Mutating a minibinder against a Mut7-C RNAse domain-containing protein

The target was a Mut7-C RNAse domain-containing protein from Methanomicrobiales.

Target sequence: MTHEPRFLVDRMLGPLTRYLRLLGYDTGSADSLPPGNPKEDTNLLQWAEREERILLTRDRELAGRAGGRGFYIGEKEILDQLAFLKERGLIDLSVRLIRCSICNSLLEDAPEEEIRGADYAPTGERGPTFRWCPSCRRLYWMGSHTDDIIGRIDTLNQRSE

Starting binder sequence: QRREFTKEDYEIPLEFFGDKGKEYKEKARKYLEEGDYEKTREVFKEMYKKYPYDFIGFYQNFN

The two are predicted to dock like this:
């Protein structure tokens, strides 16, 4: 069994948090902490150390304080941020639908009742496999032609030759 | 118990739409900014009906 990295992301990187979860990584977020705490940076460092998470931040000083577990994220566009992480061997760019992009909970096989209630989901015998977040009550699925997001990620993979 | 929809609940799906559905994403964004969640859902219905297998998709049903 391969150990995968776990992440902790600061408040300024909300989209990255959601994408890392979509890629299957356990990703904590500073957004789960009360805002306005002057000790937030220290709390993030302690959280990352306690749970052995890689700290991702747009704050150079905070990244430096995390040492080898901290990475400064200077890229502004989400796909550039993902490429940065891939080039450093921190992630693979395969969408896996293992974790809820909203709350980080492990997804389950979707209940038949929830699938039937999803009026714009592509249901039926030839439909995709559905995953489910019981906490958020969200269905997830991945189409057989996932060109939009995965295609952009695949373009990044080709450029990283 | 089910929770109430928020504006964020509708905005997050739009992050995962690609360029293929751009006109639907722009239309949904407009209704969402107006707070018209009913019309926002109708746009999603149209887009996923036209492109049922081309996207990562998700759905949230609040009763």
């Amino acid at each position: 069994m391969t150990h995968e990295p776990r992440f902790l992301v600061d408040r300024m990187l909300g989209p990255l948090t959601r994408y890392l979860r979509l890629l299957g990584y356990d990703t904590g977020s500073a957004d789960s902490l009360p805002p306005g705490n002057p000790k937030e940076d220290t709390n993030l460092l302690q959280w990352a150390e306690r749970e052995e998470r890689i700290l991702l931040t747009r704050d150079r000083e905070l990244a430096g304080r995390a040492g080898g577990r901290g990475f400064y994220i200077g890229e502004k566009e989400i796909l550039d941020q993902l490429a940065f992480l891939k080039e450093r061997g921190l992630i693979d760019l395969s969408v896996r639908l293992i974790r809820c992009s909203i709350c980080n909970s492990l997804l389950e096989d979707a209940p038949e009742e929830e699938i039937r209630g999803a009026d714009y989901a592509p249901t039926g015998e030839r439909g995709p496999t559905f995953r489910w977040c019981p906490s958020c009550r969200r269905l997830y699925w991945m189409g057989s032609h996932t060109d939009d997001i995965i295609g952009r990620i695949d373009t990044l993979n080709q450029r990283s030759e | 118990q089910r929770r109430e929809f928020t504006k964020e609940d509708y905005e997050i799906p739009l992050e995962f739409f690609g360029d293929k559905g751009k006109e639907y994403k722009e239309k949904a964004r407009k209704y969402l900014e107006e707070g018209d969640y009913e019309k926002t859902r109708e746009v999603f219905k149209e887009m996923y009906k036209k492109y049922p297998y081309d996207f990562i998709g998700f759905y949230q049903n609040f009763n």

All structures and changes in binding described here were computed, and none was measured.

The first design put Arg2Tyr into the binder's N-terminal loop. Predicted affinity held level. Arg2 had rested against the target's Arg137, a charge of the same sign, whereas the tyrosine found no lasting partner. Any relief from repulsion may have been offset by the lost packing. The starting binder remained the incumbent.

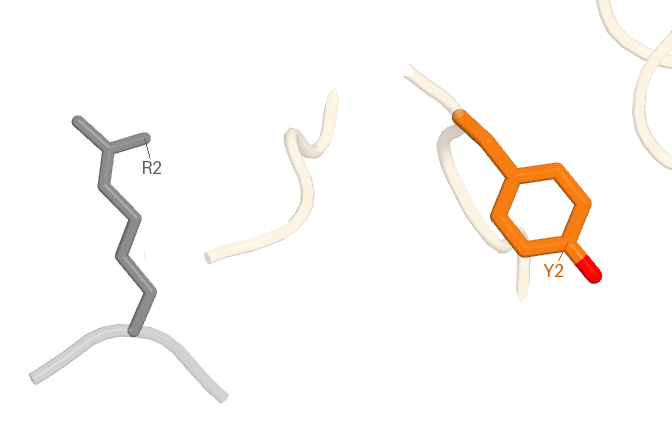
Arg2Tyr, with the old binder laid onto the new pose and no target residue near enough to draw; close-ups show old side chains in gray, new ones in orange and target residues in blue. Dashes in these pictures mark polar contacts in a single prediction; the description keeps to bonds found in a majority of the models.

Gln60Tyr, in the loop after the binder's strand, had a neutral predicted effect. The glutamine had hydrogen-bonded to the backbone of target Cys136 and leaned on Arg138. Tyr60 instead made a hydrogen bond through its backbone to target Tyr120. This looked like an even exchange, and it was not kept.

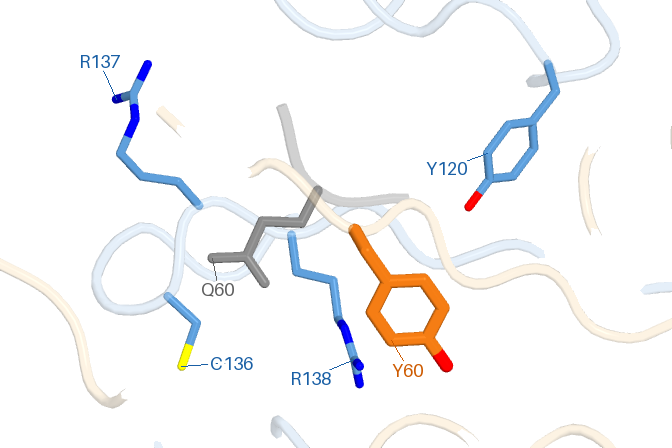
Gln60Tyr with target Tyr120, Cys136, Arg137 and Arg138.

With Phe44Val/Tyr48Trp/Phe58Ile, predicted affinity fell, and the binder could not be placed reliably. In the incumbent, Phe44 and Tyr48 of the third helix lay against target Tyr120, with Tyr48 also reaching Trp141, while Phe58 on the strand covered target Arg138 and Tyr140. Reshaping these aromatics together probably spoiled the fit, though none could be singled out. The design was dropped.

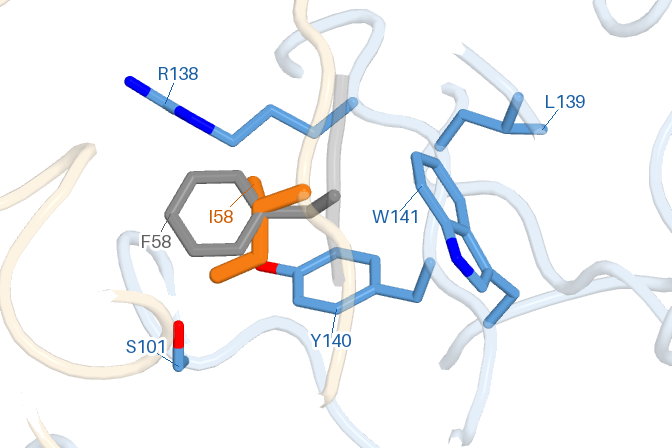
Phe58Ile with target Arg138, Leu139, Tyr140 and Trp141.

Arg3Pro/Gly18Ser/Ile56Ser changed three binder loop positions and left predicted affinity about where it was. Pro3 met target Cys136, replacing an arginine that had sat near the like-charged Arg138. Ser18 only grazed target His145 and Asp148. Ser56 gave up the isoleucine's hydrophobic contact with target Leu22, but lay against Met142 and hydrogen-bonded to the Gly143 backbone. Gains and losses may have cancelled, and the incumbent stayed.

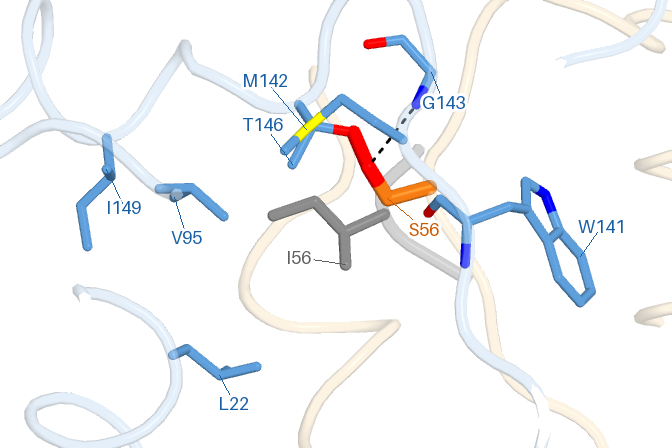
Ile56Ser with target Leu22, Met142, Gly143 and neighbouring residues.

Lys45Ile, in the binder's third helix, made no appreciable difference to predicted affinity. The isoleucine preserved the packing against target Tyr120 but could not form the lysine's salt bridge to Asp119, suggesting that this charge pair contributed little. Lys45 was retained.

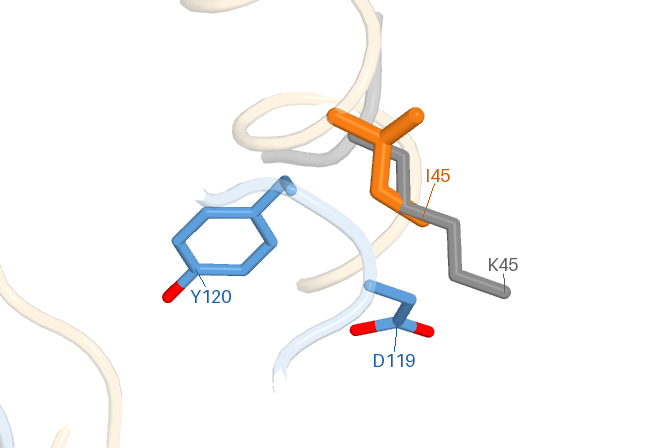
Lys45Ile with target Asp119 and Tyr120.

For Glu15Phe, in the binder's first helix, the predicted effect was positive. The glutamate had formed a salt bridge with target Arg18. The phenylalanine settled among target Tyr19, Ile78, Leu79, Ile149 and Arg152, and its backbone hydrogen-bonded to Arg152. Burying a ring in this largely hydrophobic patch was probably worth more than the lost charge pair. This design became the incumbent.

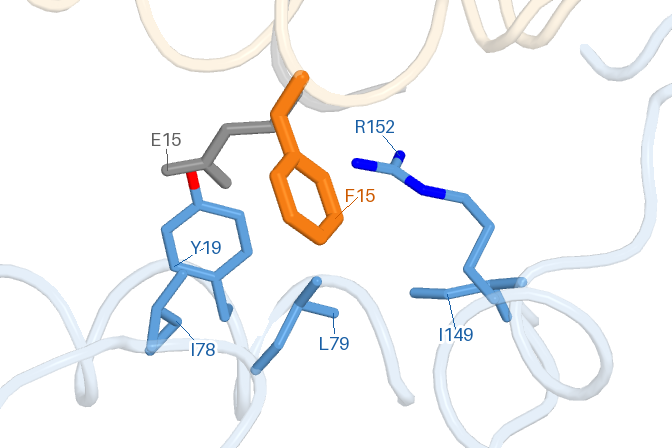
Glu15Phe, with the old binder laid onto the new pose, beside target Tyr19, Ile78, Leu79, Ile149 and Arg152.

Phe44Met left predicted affinity essentially unchanged. The methionine in the third helix did not maintain the ring's contact with target Tyr120, and binder Arg41 lost a salt bridge to target Asp119, while binder Ile12 picked up target Leu22. The ring at position 44 thus appeared dispensable, but the mutation offered no advantage and was set aside.

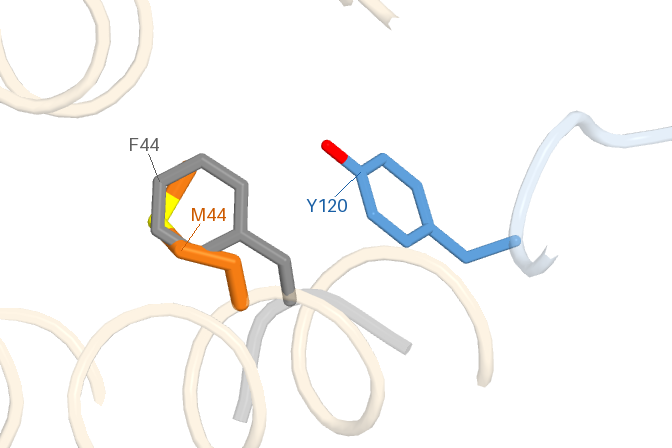
Phe44Met with target Tyr120.

Under Ile12Leu/Gly21Ala/Phe55Tyr, predicted affinity fell sharply, and no trustworthy pose emerged. Ile12 in the first helix had packed against target Arg18 and Tyr19. Of the two binder loop residues, Gly21 had no regular contact and Phe55 paired its backbone with target Gly143. The mutations were chemically modest, and the old contacts did not reveal which did the damage. All were discarded.

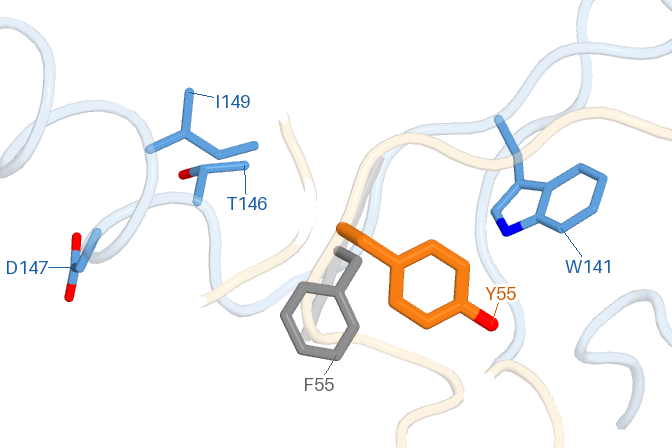
Phe55Tyr with target Trp141, Thr146, Asp147 and Ile149.

The predicted effect of Gln60Leu was negative. In the incumbent, this loop glutamine hydrogen-bonded to target Arg138 and the Cys136 backbone, while the leucine engaged nothing consistently. Salt bridges from binder Arg41 and Lys45 to target Asp119 also disappeared. Since tyrosine had given up the glutamine's contacts without penalty, their loss was an incomplete explanation, and leucine may simply have fitted this polar spot poorly. It was rejected.

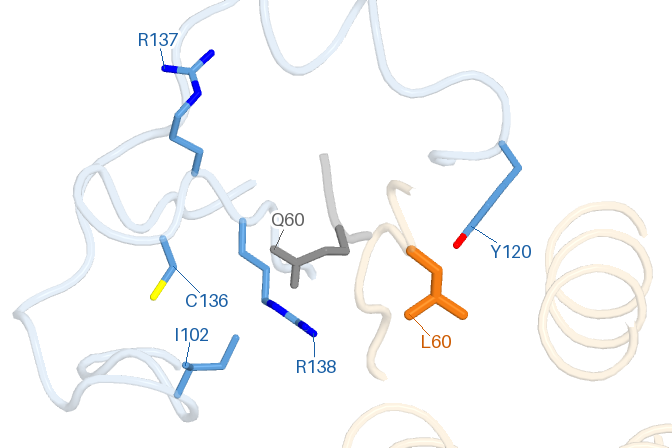
Gln60Leu with target Cys136, Arg137, Arg138 and nearby residues.

Phe44Leu lowered predicted affinity and was not adopted. Contact with target Tyr120 was lost, but that had also happened with methionine at no cost. This time binder Lys45, as well as Arg41, let go of target Asp119, and binder Arg3 left target Ile102. The branched side chain may have shifted the third helix, although the contacts did not settle the cause.

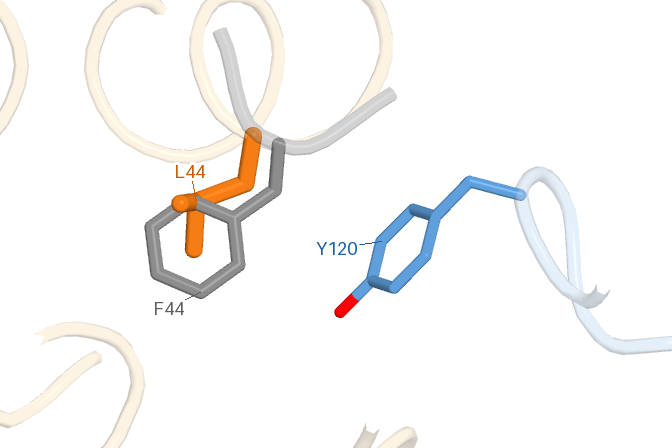
Phe44Leu with target Tyr120.

When Ile12Asp was placed in the first helix, predicted affinity fell. The aspartate formed salt bridges with target Arg18 and Arg138, replacing the isoleucine's packing on Arg18 and Tyr19. Meanwhile binder Asp9 lost its own bridge to Arg138, and binder Phe15 slipped off target Ile78. The new charge seemed to compete with an existing one while removing useful hydrophobic cover, so Ile12 stayed.

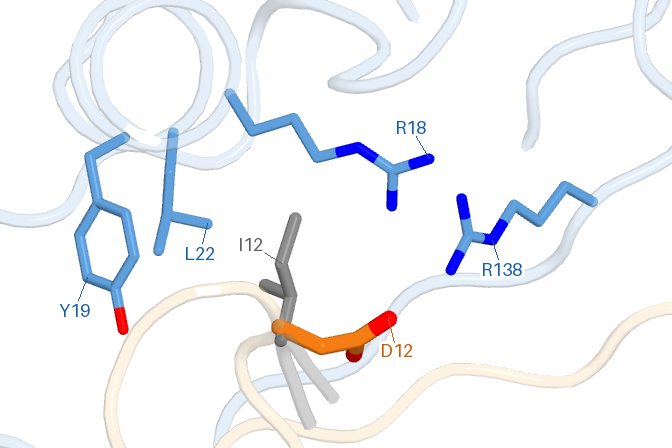
Ile12Asp with target Arg18, Tyr19, Leu22 and Arg138.

With Thr6Asp/Glu33Lys/Asn61Pro, predicted affinity rose. In the binder's N-terminal loop, Thr6 had only brushed target Arg18, whereas Asp6 formed a salt bridge with it. Position 33, in the second helix, stayed clear of the target, and Pro61 skimmed target Arg137 much as the asparagine had. Elsewhere, binder Ile12 gained target Leu22 and binder Phe44 lost target Tyr120. Pairing with Arg18 without sacrificing a hydrophobic residue was a plausible benefit, but no mutation was tested alone. All three entered the incumbent.

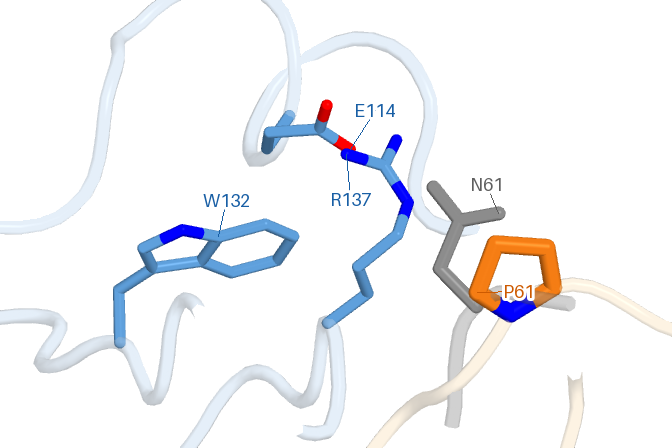
Asn61Pro with target Glu114, Trp132 and Arg137.

Ile12Leu/Gly57Phe/Phe58Val had a strongly negative predicted effect. Leu12 touched the same target residues as the isoleucine. On the binder's strand, Phe57 kept the backbone pairing with target Trp141 and added its ring against that residue, while binder Tyr59 lost its packing on Trp141 and Asp119. Val58 still met target Arg138 and Tyr140, but lacked the phenylalanine's reach to Leu22 and its backbone hydrogen bond to Tyr120. Crowding at 57 and underfilling at 58 were both possible, and Ile12Leu, present in an earlier steep fall, could not be cleared. The incumbent stood.

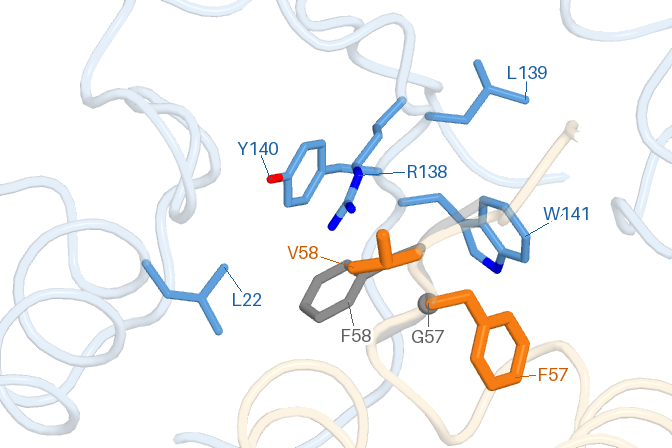
Phe58Val and Gly57Phe with target Leu22, Arg138, Leu139, Tyr140 and Trp141.

Lys45Ser/Pro52Gln/Phe58Ser sent predicted affinity steeply down, leaving the binding mode uncertain. Lys45 had contacted target Asp119 and Tyr120, and Pro52, in the loop before the strand, had lightly touched target Pro122 and Pro128. A small polar serine could hardly replace the Phe58 ring against target Leu22, Arg138 and Tyr140. That made position 58 a suspect, though losing the proline could also have loosened the loop. Nothing was carried forward.

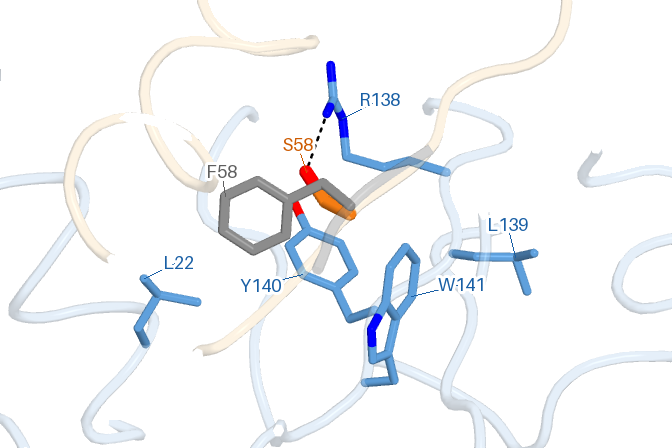
Phe58Ser with target Leu22, Arg138, Leu139, Tyr140 and Trp141.

Gln60Gly raised predicted affinity. The glutamine's hydrogen bond and packing with target Arg138 gave way to only glancing contact with Arg137 and Arg138. Further away, binder Phe44 returned to target Tyr120, the backbone hydrogen bond of binder Phe55 moved from target Gly143 to Trp141, and binder Lys45 lost its salt bridge. Local contacts did not explain the gain, but glycine's flexibility beside Pro61 may have let the strand seat better. This became the new incumbent.

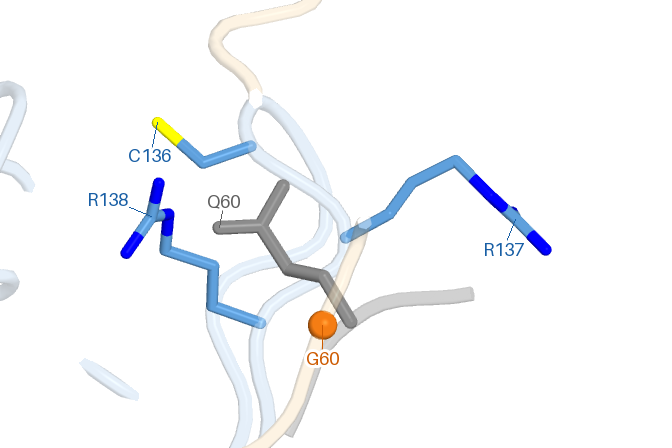
Gln60Gly with target Cys136, Arg137 and Arg138.

Arg3Pro, now on its own, had a neutral predicted effect. Arg3 had packed against target Ile102 and hydrogen-bonded through its backbone to Arg138. The proline kept Ile102, lost that bond and added Cys136. The N-terminal loop appeared to tolerate either residue, and the incumbent was unchanged.

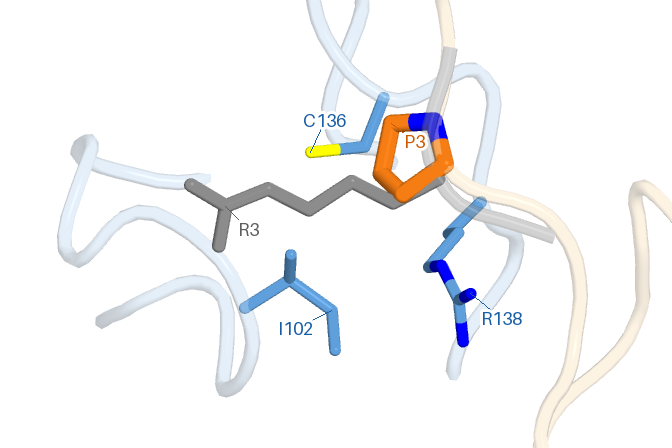
Arg3Pro with target Ile102, Cys136 and Arg138.

The best design overall carried Thr6Asp/Glu15Phe/Glu33Lys/Gln60Gly/Asn61Pro. Its predicted affinity was far above that of the starting binder, and its interface was modelled with confidence.

Final binder sequence: QRREFDKEDYEIPLFFFGDKGKEYKEKARKYLKEGDYEKTREVFKEMYKKYPYDFIGFYGPFN

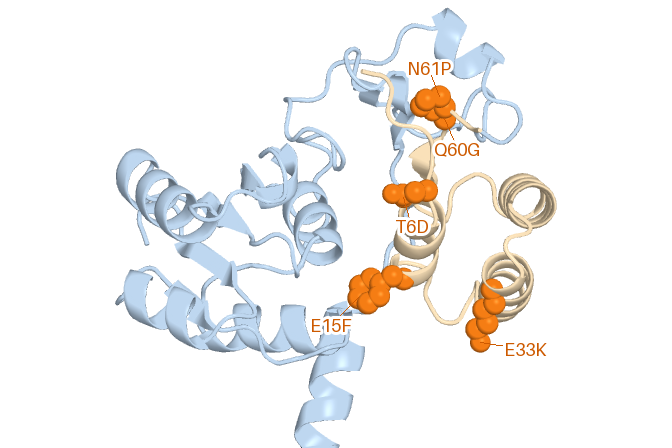
The final complex, with the target in pale blue, the binder in pale orange and side chains that differ from the start as orange spheres.

For this target, the predictions favored hydrophobic side chains on the binder's first helix: phenylalanine at 15 in the patch around target Tyr19, Ile78, Leu79 and Ile149, flanked by Ile12 and Phe16. Acidic residues at binder positions 6 and 9 complemented target Arg18 and Arg138, whereas an acid at 12 was unfavorable despite its salt bridges.

The other main support was the binder's strand, where Gly57 and Tyr59 paired backbones with target Trp141 and Leu139. Aromatic rings at binder 58, against target Leu22 and Tyr140, and at 48 and 59, against target Tyr120 and Trp141, accompanied every improvement. Every design replacing Phe58 lowered predicted affinity, though always alongside other mutations. The predictions favored keeping those rings and Gly57, using glycine at 60, and avoiding leucine at 44 and 60. Binder positions 2 and 3 and the charge at 45 appeared to matter little.